# Designing a nanobody against an Orc1/cdc6 protein

The target is an Orc1/cdc6 family replication initiation protein from Natronoarchaeaceae: MSDVTERLTLLALVCLADQGETPAHAEKVSATCRTQLVDASVDPTDKAVVRRLKRLADTEYVDQTRIDDQSPVGKGNPAYRLAVDVETALEPFVTERQIAKVVESIESDGS

The starting nanobody, numbered sequentially along its chain, is: QVQLQESGGGLVQAGGSLRLSCAASGNISNIWIMGWYRQAPGKEREFVAAIIIGRRTLYADSVKGRFTISRDNAKNTVYLQMNSLKPEDTAVYYCASGLFEYWGQGTQVTVSS

Here is the predicted structure of the unmutated complex.
Amino acid sequence: MSDVTERLTLLALVCLADQGETPAHAEKVSATCRTQLVDASVDPTDKAVVRRLKRLADTEYVDQTRIDDQSPVGKGNPAYRLAVDVETALEPFVTERQIAKVVESIESDGS
Amino acid sequence: QVQLQESGGGLVQAGGSLRLSCAASGNISNIWIMGWYRQAPGKEREFVAAIIIGRRTLYADSVKGRFTISRDNAKNTVYLQMNSLKPEDTAVYYCASGLFEYWGQGTQVTVSS
Repeated sequence: MSDVTERLTLLALVCLADQGETPAHAEKVSATCRTQLVDASVDPTDKAVVRRLKRLADTEYVDQTRIDDQSPVGKGNPAYRLAVDVETALEPFVTERQIAKVVESIESDGS
Repeated sequence: QVQLQESGGGLVQAGGSLRLSCAASGNISNIWIMGWYRQAPGKEREFVAAIIIGRRTLYADSVKGRFTISRDNAKNTVYLQMNSLKPEDTAVYYCASGLFEYWGQGTQVTVSS
């Protein structure tokens, strides 16, 4: 279901929410992936992060809104925030899905 | 590449306490998610606790209020303080980095009646 970039994007939103910096535009989410989440072997483009934010906003985990910090007209760019608390947003990483990935990883190494 | 090493397991009476340690080494800069999982004989491995971004914690319902996860960034070590232990907590406990799928070898915890 979710790929590594989508997981990284959600974690970036969690970091920003914990720091009181949401709602956030995709640029800030992308920068957070690159600067604060360097353990990942993924270096996503801004476009890849935008695509994942849009997909996440179709879930119960993320809301999309509009913030017009600097736009002269039209309330320009979408911004994103968690629609659930941080603990709920992190459950997919540390529960059933994480266990399934562990099993697959062990089987691959054991072959 | 990250290596994880658990320690602190052992035999304890029900109602007792143990503290597990997970020391991380290797390319460990900015490890964001670390957690504890356990596997009892004949059961699937299950989530116990995780610490994310160095301060956010999550617990399985079965251990809430009894277990506490913490991290010492200076030592790159994550701890699991286990209080009010029950025979149902008997298992091999594994430390893991959930995002990077690195695992330790496990440490046995046995809680006697």

Every structure and binding effect here is a computed prediction, not a laboratory measurement.

## 1. What happens when a ring is removed?

F100G strips a side chain from the nanobody's CDR3. The starting design has no reliable placement on the target, so its contacts are unknown. Affinity is expected to stay about the same. This mutant is also unplaced, and the start remains the running best.

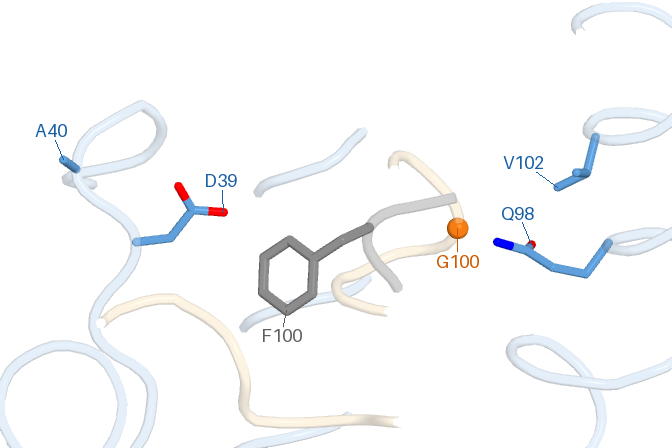
F100G near target D39, Q98 and V102, with the old side chain gray, the new one orange and target residues blue. In every panel, a dashed line is a polar contact in that particular model; only those that persist from model to model count as bonds in the text.

## 2. How does an acid fare in CDR2?

L58D replaces a leucine whose partners are unknown. The change is expected to reduce affinity, and with neither design reliably placed, contacts cannot say why.

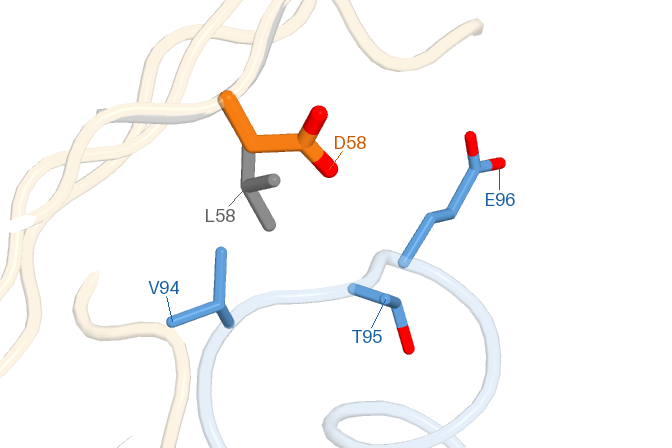
L58D near target V94, T95 and E96, with the old binder overlaid on the new pose.

## 3. What about changing all three loops?

I33M in CDR1, R56N in CDR2 and G98N in CDR3 alter residues with no established contacts. Lower affinity is expected. The pose stays uncertain, and no single change can be blamed.

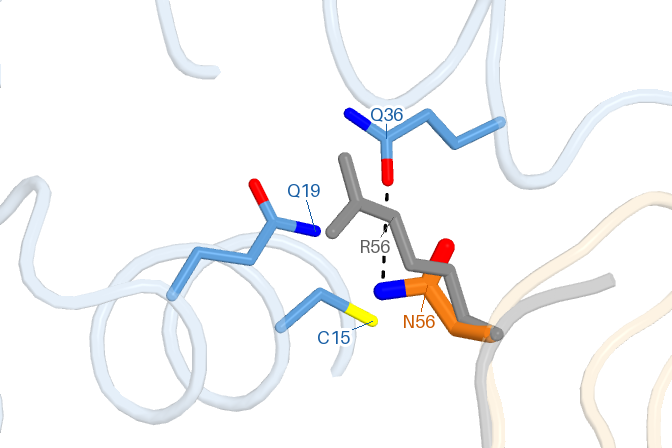
R56N near target C15, Q19 and Q36, with the old binder overlaid on the new pose.

## 4. What does moving rings around do?

N30F adds a ring to CDR1, R56H adds one to CDR2, and F100L removes one from CDR3, all at sites without known partners. The mutant is expected to enhance affinity and becomes the running best.

A pose emerges, with H56 against the target's helical V86 and L90, while F30 and L100 make no consistent contact. Histidine may suit that nonpolar surface better than charged arginine, though the three changes share the credit.

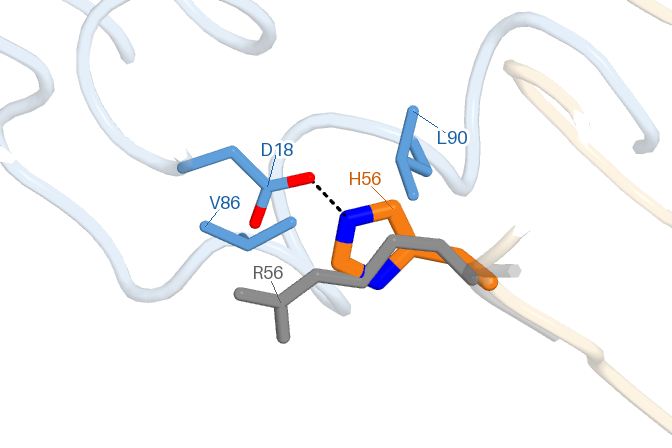
R56H beside target D18, V86 and L90.

## 5. Can charge be traded for hydrophobic bulk?

R55L replaces the CDR2 arginine that forms a salt bridge with target D18, L58W enlarges the leucine on target L90, and Y102G removes a CDR3 ring with no stable partner. Affinity is expected to fall. The pose becomes uncertain, perhaps through the lost charge pair or crowding by tryptophan.

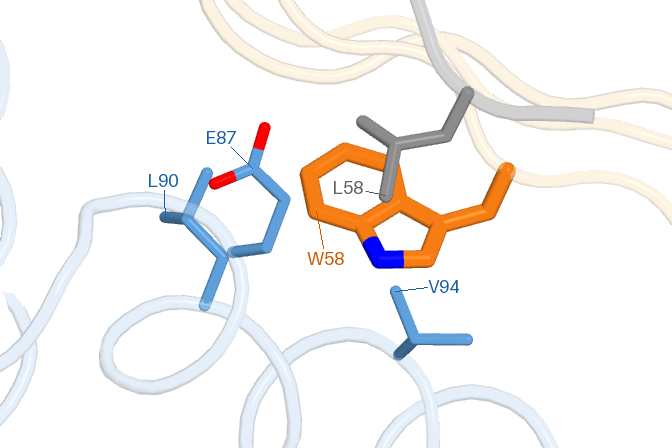
L58W beside target E87, L90 and V94.

## 6. Does one carbon matter?

L58V shortens the side chain resting on target L90. This alone is expected to reduce affinity. The mutant has no dependable pose, which suggests that greasiness is not enough and leucine's reach or shape matters.

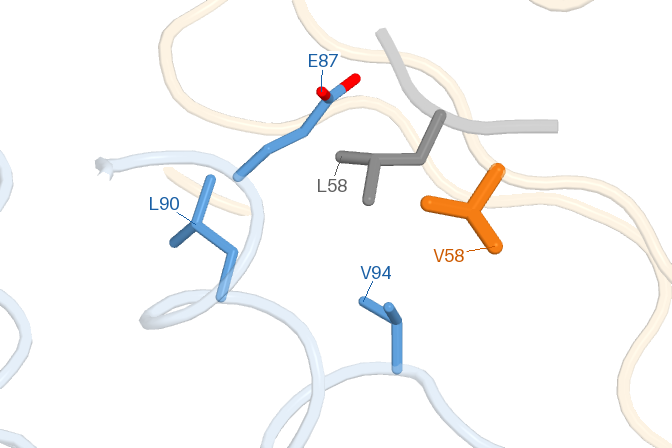
L58V beside target E87, L90 and V94.

## 7. What if the polar and nonpolar spots swap?

H56I replaces the histidine on target V86 and L90, L58K puts a charge in place of L90's other partner, and E101D shortens a CDR3 acid without lasting contacts. The expected result is weaker binding. Placement is again unclear, possibly because both partners of L90 change at once.

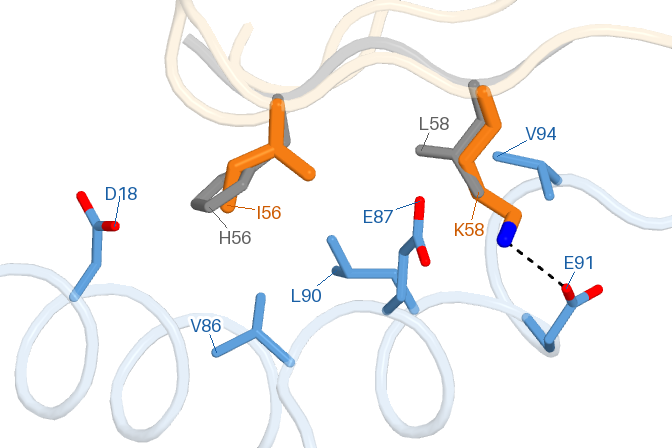
H56I and L58K near target D18, V86, E87, L90 and E91.

## 8. What does shifting a branch do?

I53L moves a methyl group in the CDR2 residue touching the target's helical V14 and C15. It is expected to enhance affinity, and the running best now carries it.

L53 keeps both partners. Meanwhile, nanobody L99 gains a backbone hydrogen bond to target R7, and L100 meets target F93. Leucine's shape may let the whole nanobody seat better.

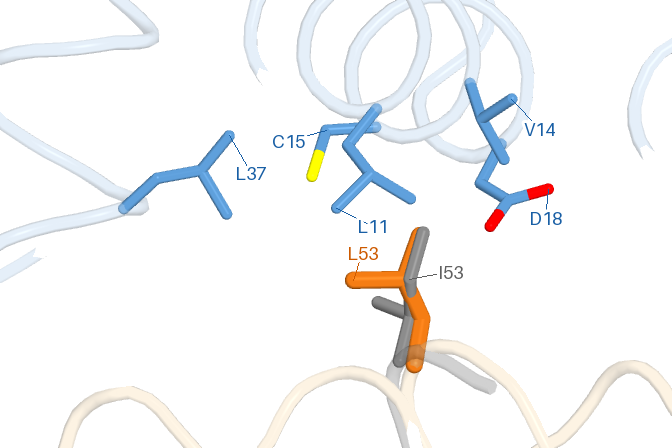
I53L among target L11, V14, C15, D18 and L37.

## 9. How do smaller residues fare?

R55S removes the salt bridge to target D18, T57G trims a CDR2 residue grazing target E87, and L100T shrinks the leucine on target F93 and I99. A large drop in affinity is expected. No convincing pose remains, plausibly because a charge pair and nonpolar contact go together.

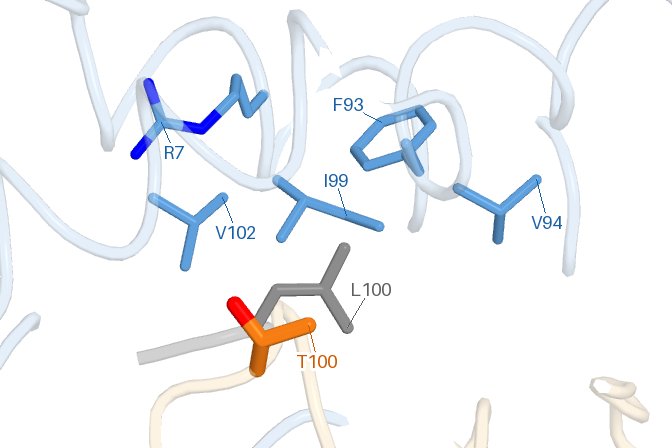
L100T near target R7, F93, V94 and I99.

## 10. Is there room for new chemistry?

F30L replaces the ring on target D39, I33E charges the residue on target L11 and F93, and L53Y enlarges the one on target V14 and C15. Together they are expected to reduce affinity sharply.

The nanobody shifts. L30 keeps D39, but E33 only brushes V94, Y53 retains just C15, and L100 loses target F93. A charge and a bulky polar ring probably fit these nonpolar surfaces poorly.

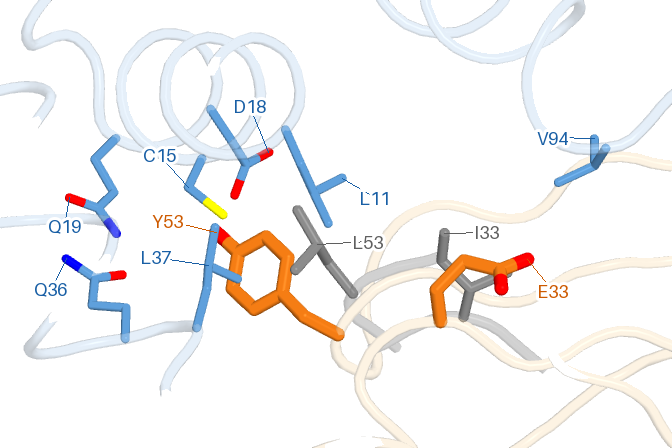
L53Y and I33E near target L11, C15, D18 and V94.

## 11. What do polar replacements bring?

R55N and H56T replace the residues that salt-bridge and hydrogen-bond, respectively, to target D18. L99E alters the CDR3 leucine on target V4 and L8. Expected affinity falls steeply. The pose is unresolved, and likely costs include disrupting D18's partners and placing an acid against hydrocarbon.

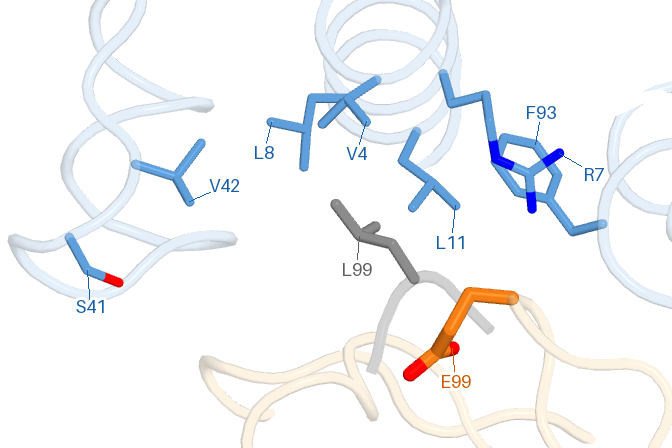
L99E near target V4, R7, L8 and L11.

## 12. Do earlier changes behave differently in new company?

I33M and G98N return, joined by L99F. In the running best, I33 touches target L11 and F93, G98 has no regular partner, and L99 lies on target V4 and L8, with a backbone hydrogen bond to R7. This mutant is expected to enhance affinity greatly, and all three changes carry forward.

F99 nestles against V4, R7, L8 and F93, whereas M33 only skims F93 and V94, and N98 makes no stable contact. Nanobody F30 gains target Q36 and L37, and W32 hydrogen-bonds to L37's backbone, although F47 loses target T95 and L100 loses F93. The larger ring may fill the space between helices, but its effect is not isolated.

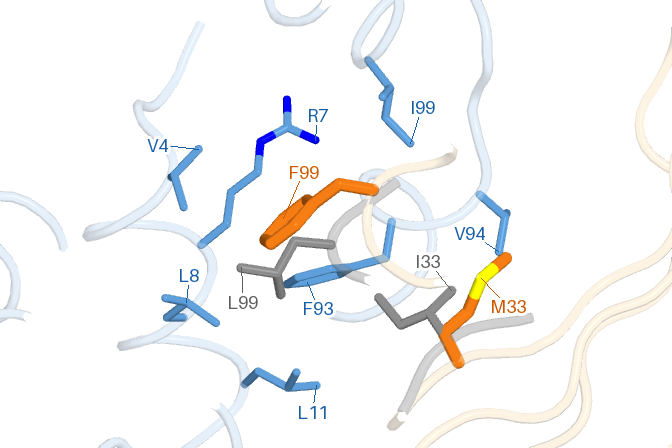
L99F and I33M near target V4, R7, L8, L11 and F93.

## 13. What about two close relatives and a proline?

F30Y adds a hydroxyl to the ring on target residues Q36 through D39. L58I rebranches the residue on target E87, L90 and E91, and L100P replaces the leucine on target E96 and I99. Much weaker binding is expected.

In a shifted pose, Y30 keeps its partners, I58 touches L90 and V94, and P100 loses steady contact. The salt bridge from framework R45 to target E96 also goes. Proline may distort CDR3, though the other changes could contribute.

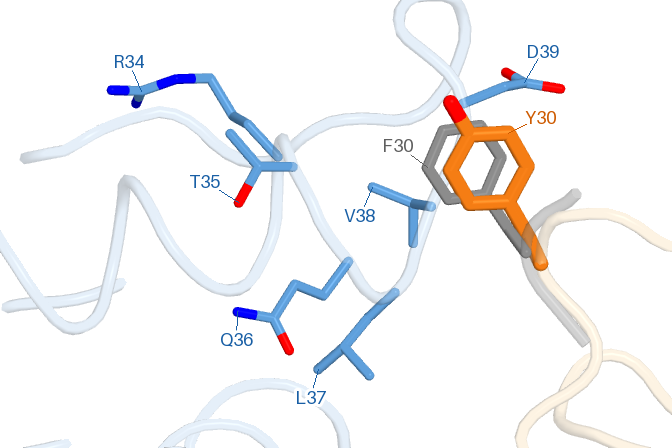
F30Y beside target Q36, L37, V38 and D39.

## 14. How much does one arginine matter?

R55G removes a side chain that now simply leans on target D18. The change is expected to reduce affinity greatly.

G55 makes no lasting contact and the nanobody moves. F99 gains target L11, but F30 loses target D39, and W32 loses both target F93 and its hydrogen bond to L37. Arginine may hold the binder in register, or glycine may loosen the loop.

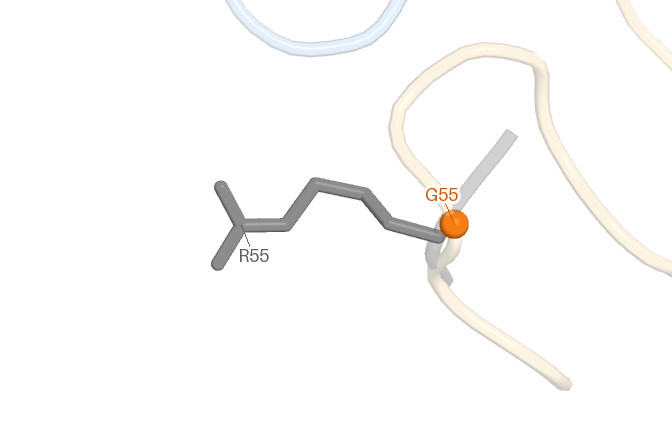
R55G, with the old binder overlaid on the new pose and no target residue near enough to draw.

## 15. What follows from reworking a contact in every loop?

F30G removes the ring on target Q36 through D39. H56L replaces the histidine that hydrogen-bonds to target D18 and touches V86 and L90, and L100R charges the residue on target E96 and I99. A major loss of affinity is expected. The mutant cannot be placed reliably, perhaps because too many supports change together.

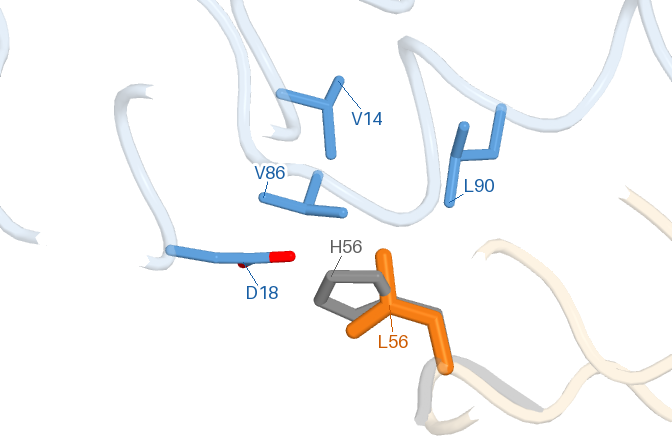
H56L near target V14, D18, V86 and L90, with the mutant overlaid on the earlier pose.

## 16. Does it matter where the rings sit?

F30R replaces the ring on target Q36 through D39. F99L and L100F exchange the ring on target V4, R7, L8 and F93 with the leucine on target E96 and I99. The combination is expected to cut affinity substantially.

R30 touches Q36 and hydrogen-bonds to the backbones of target R34 and V38. F100 adds target T95 and L58 adds V94, but L99 touches only target I99. The new contacts apparently cannot make up for those the two original rings made.

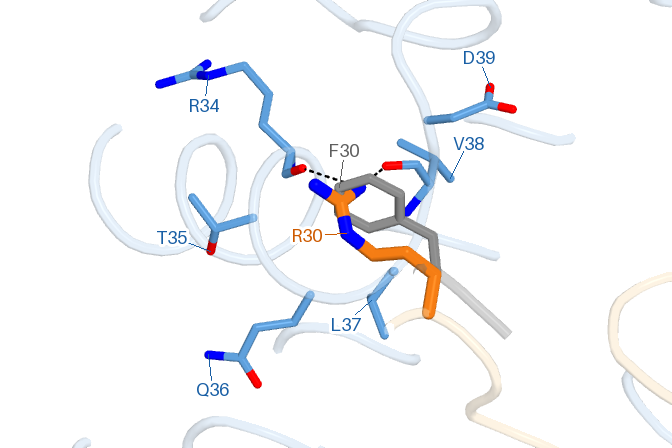
F30R beside target R34, Q36, L37 and V38.

## 17. Can histidine stand in for leucine?

L53H puts a polar ring in place of the leucine on target L11, V14 and C15. Affinity is expected to decline sharply. No trustworthy pose survives, suggesting that this patch prefers a compact hydrocarbon.

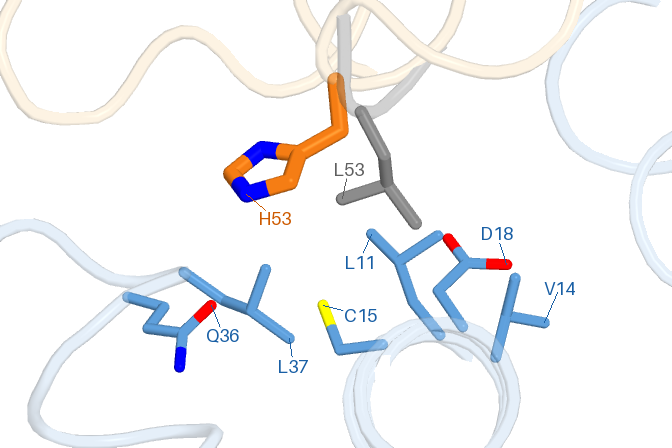
L53H near target L11, V14 and C15, with the mutant overlaid on the earlier pose.

## What does this target want?

The best design is mutant 12, carrying N30F, I33M, I53L, R56H, G98N, L99F and F100L. It has a confidently modelled interface and is expected to bind far more strongly than the start.

Its sequence is: QVQLQESGGGLVQAGGSLRLSCAASGNISFIWMMGWYRQAPGKEREFVAAIILGRHTLYADSVKGRFTISRDNAKNTVYLQMNSLKPEDTAVYYCASNFLEYWGQGTQVTVSS

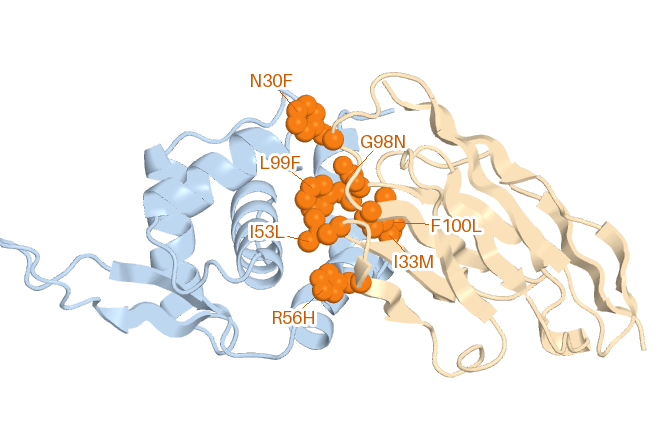
The final complex, with the target pale blue, the binder pale orange and changed side chains as orange spheres.

The predictions favor well-shaped nonpolar contacts with the target's helices. Single changes support leucine at binder position 53, against L11, V14 and C15, leucine at 58, against L90, and arginine at 55, beside D18.

Combined changes suggest phenylalanine at 99, against V4, R7, L8 and F93, phenylalanine at 30, along Q36 through D39, histidine at 56, hydrogen-bonded to D18, and leucine at 100, against E96 and I99. Untested binder residues complete the modelled interface: W32 touches target L8, L11, L37 and F93, while framework E44 and R45 form salt bridges with target R97 and E96.

The predictions argue against a polar ring at 53, a shorter or acidic residue at 58, and removing the arginine at 55. Less certainly, they discourage acids at 33 or 99, proline at 100, and giving up the rings at 30 and 99.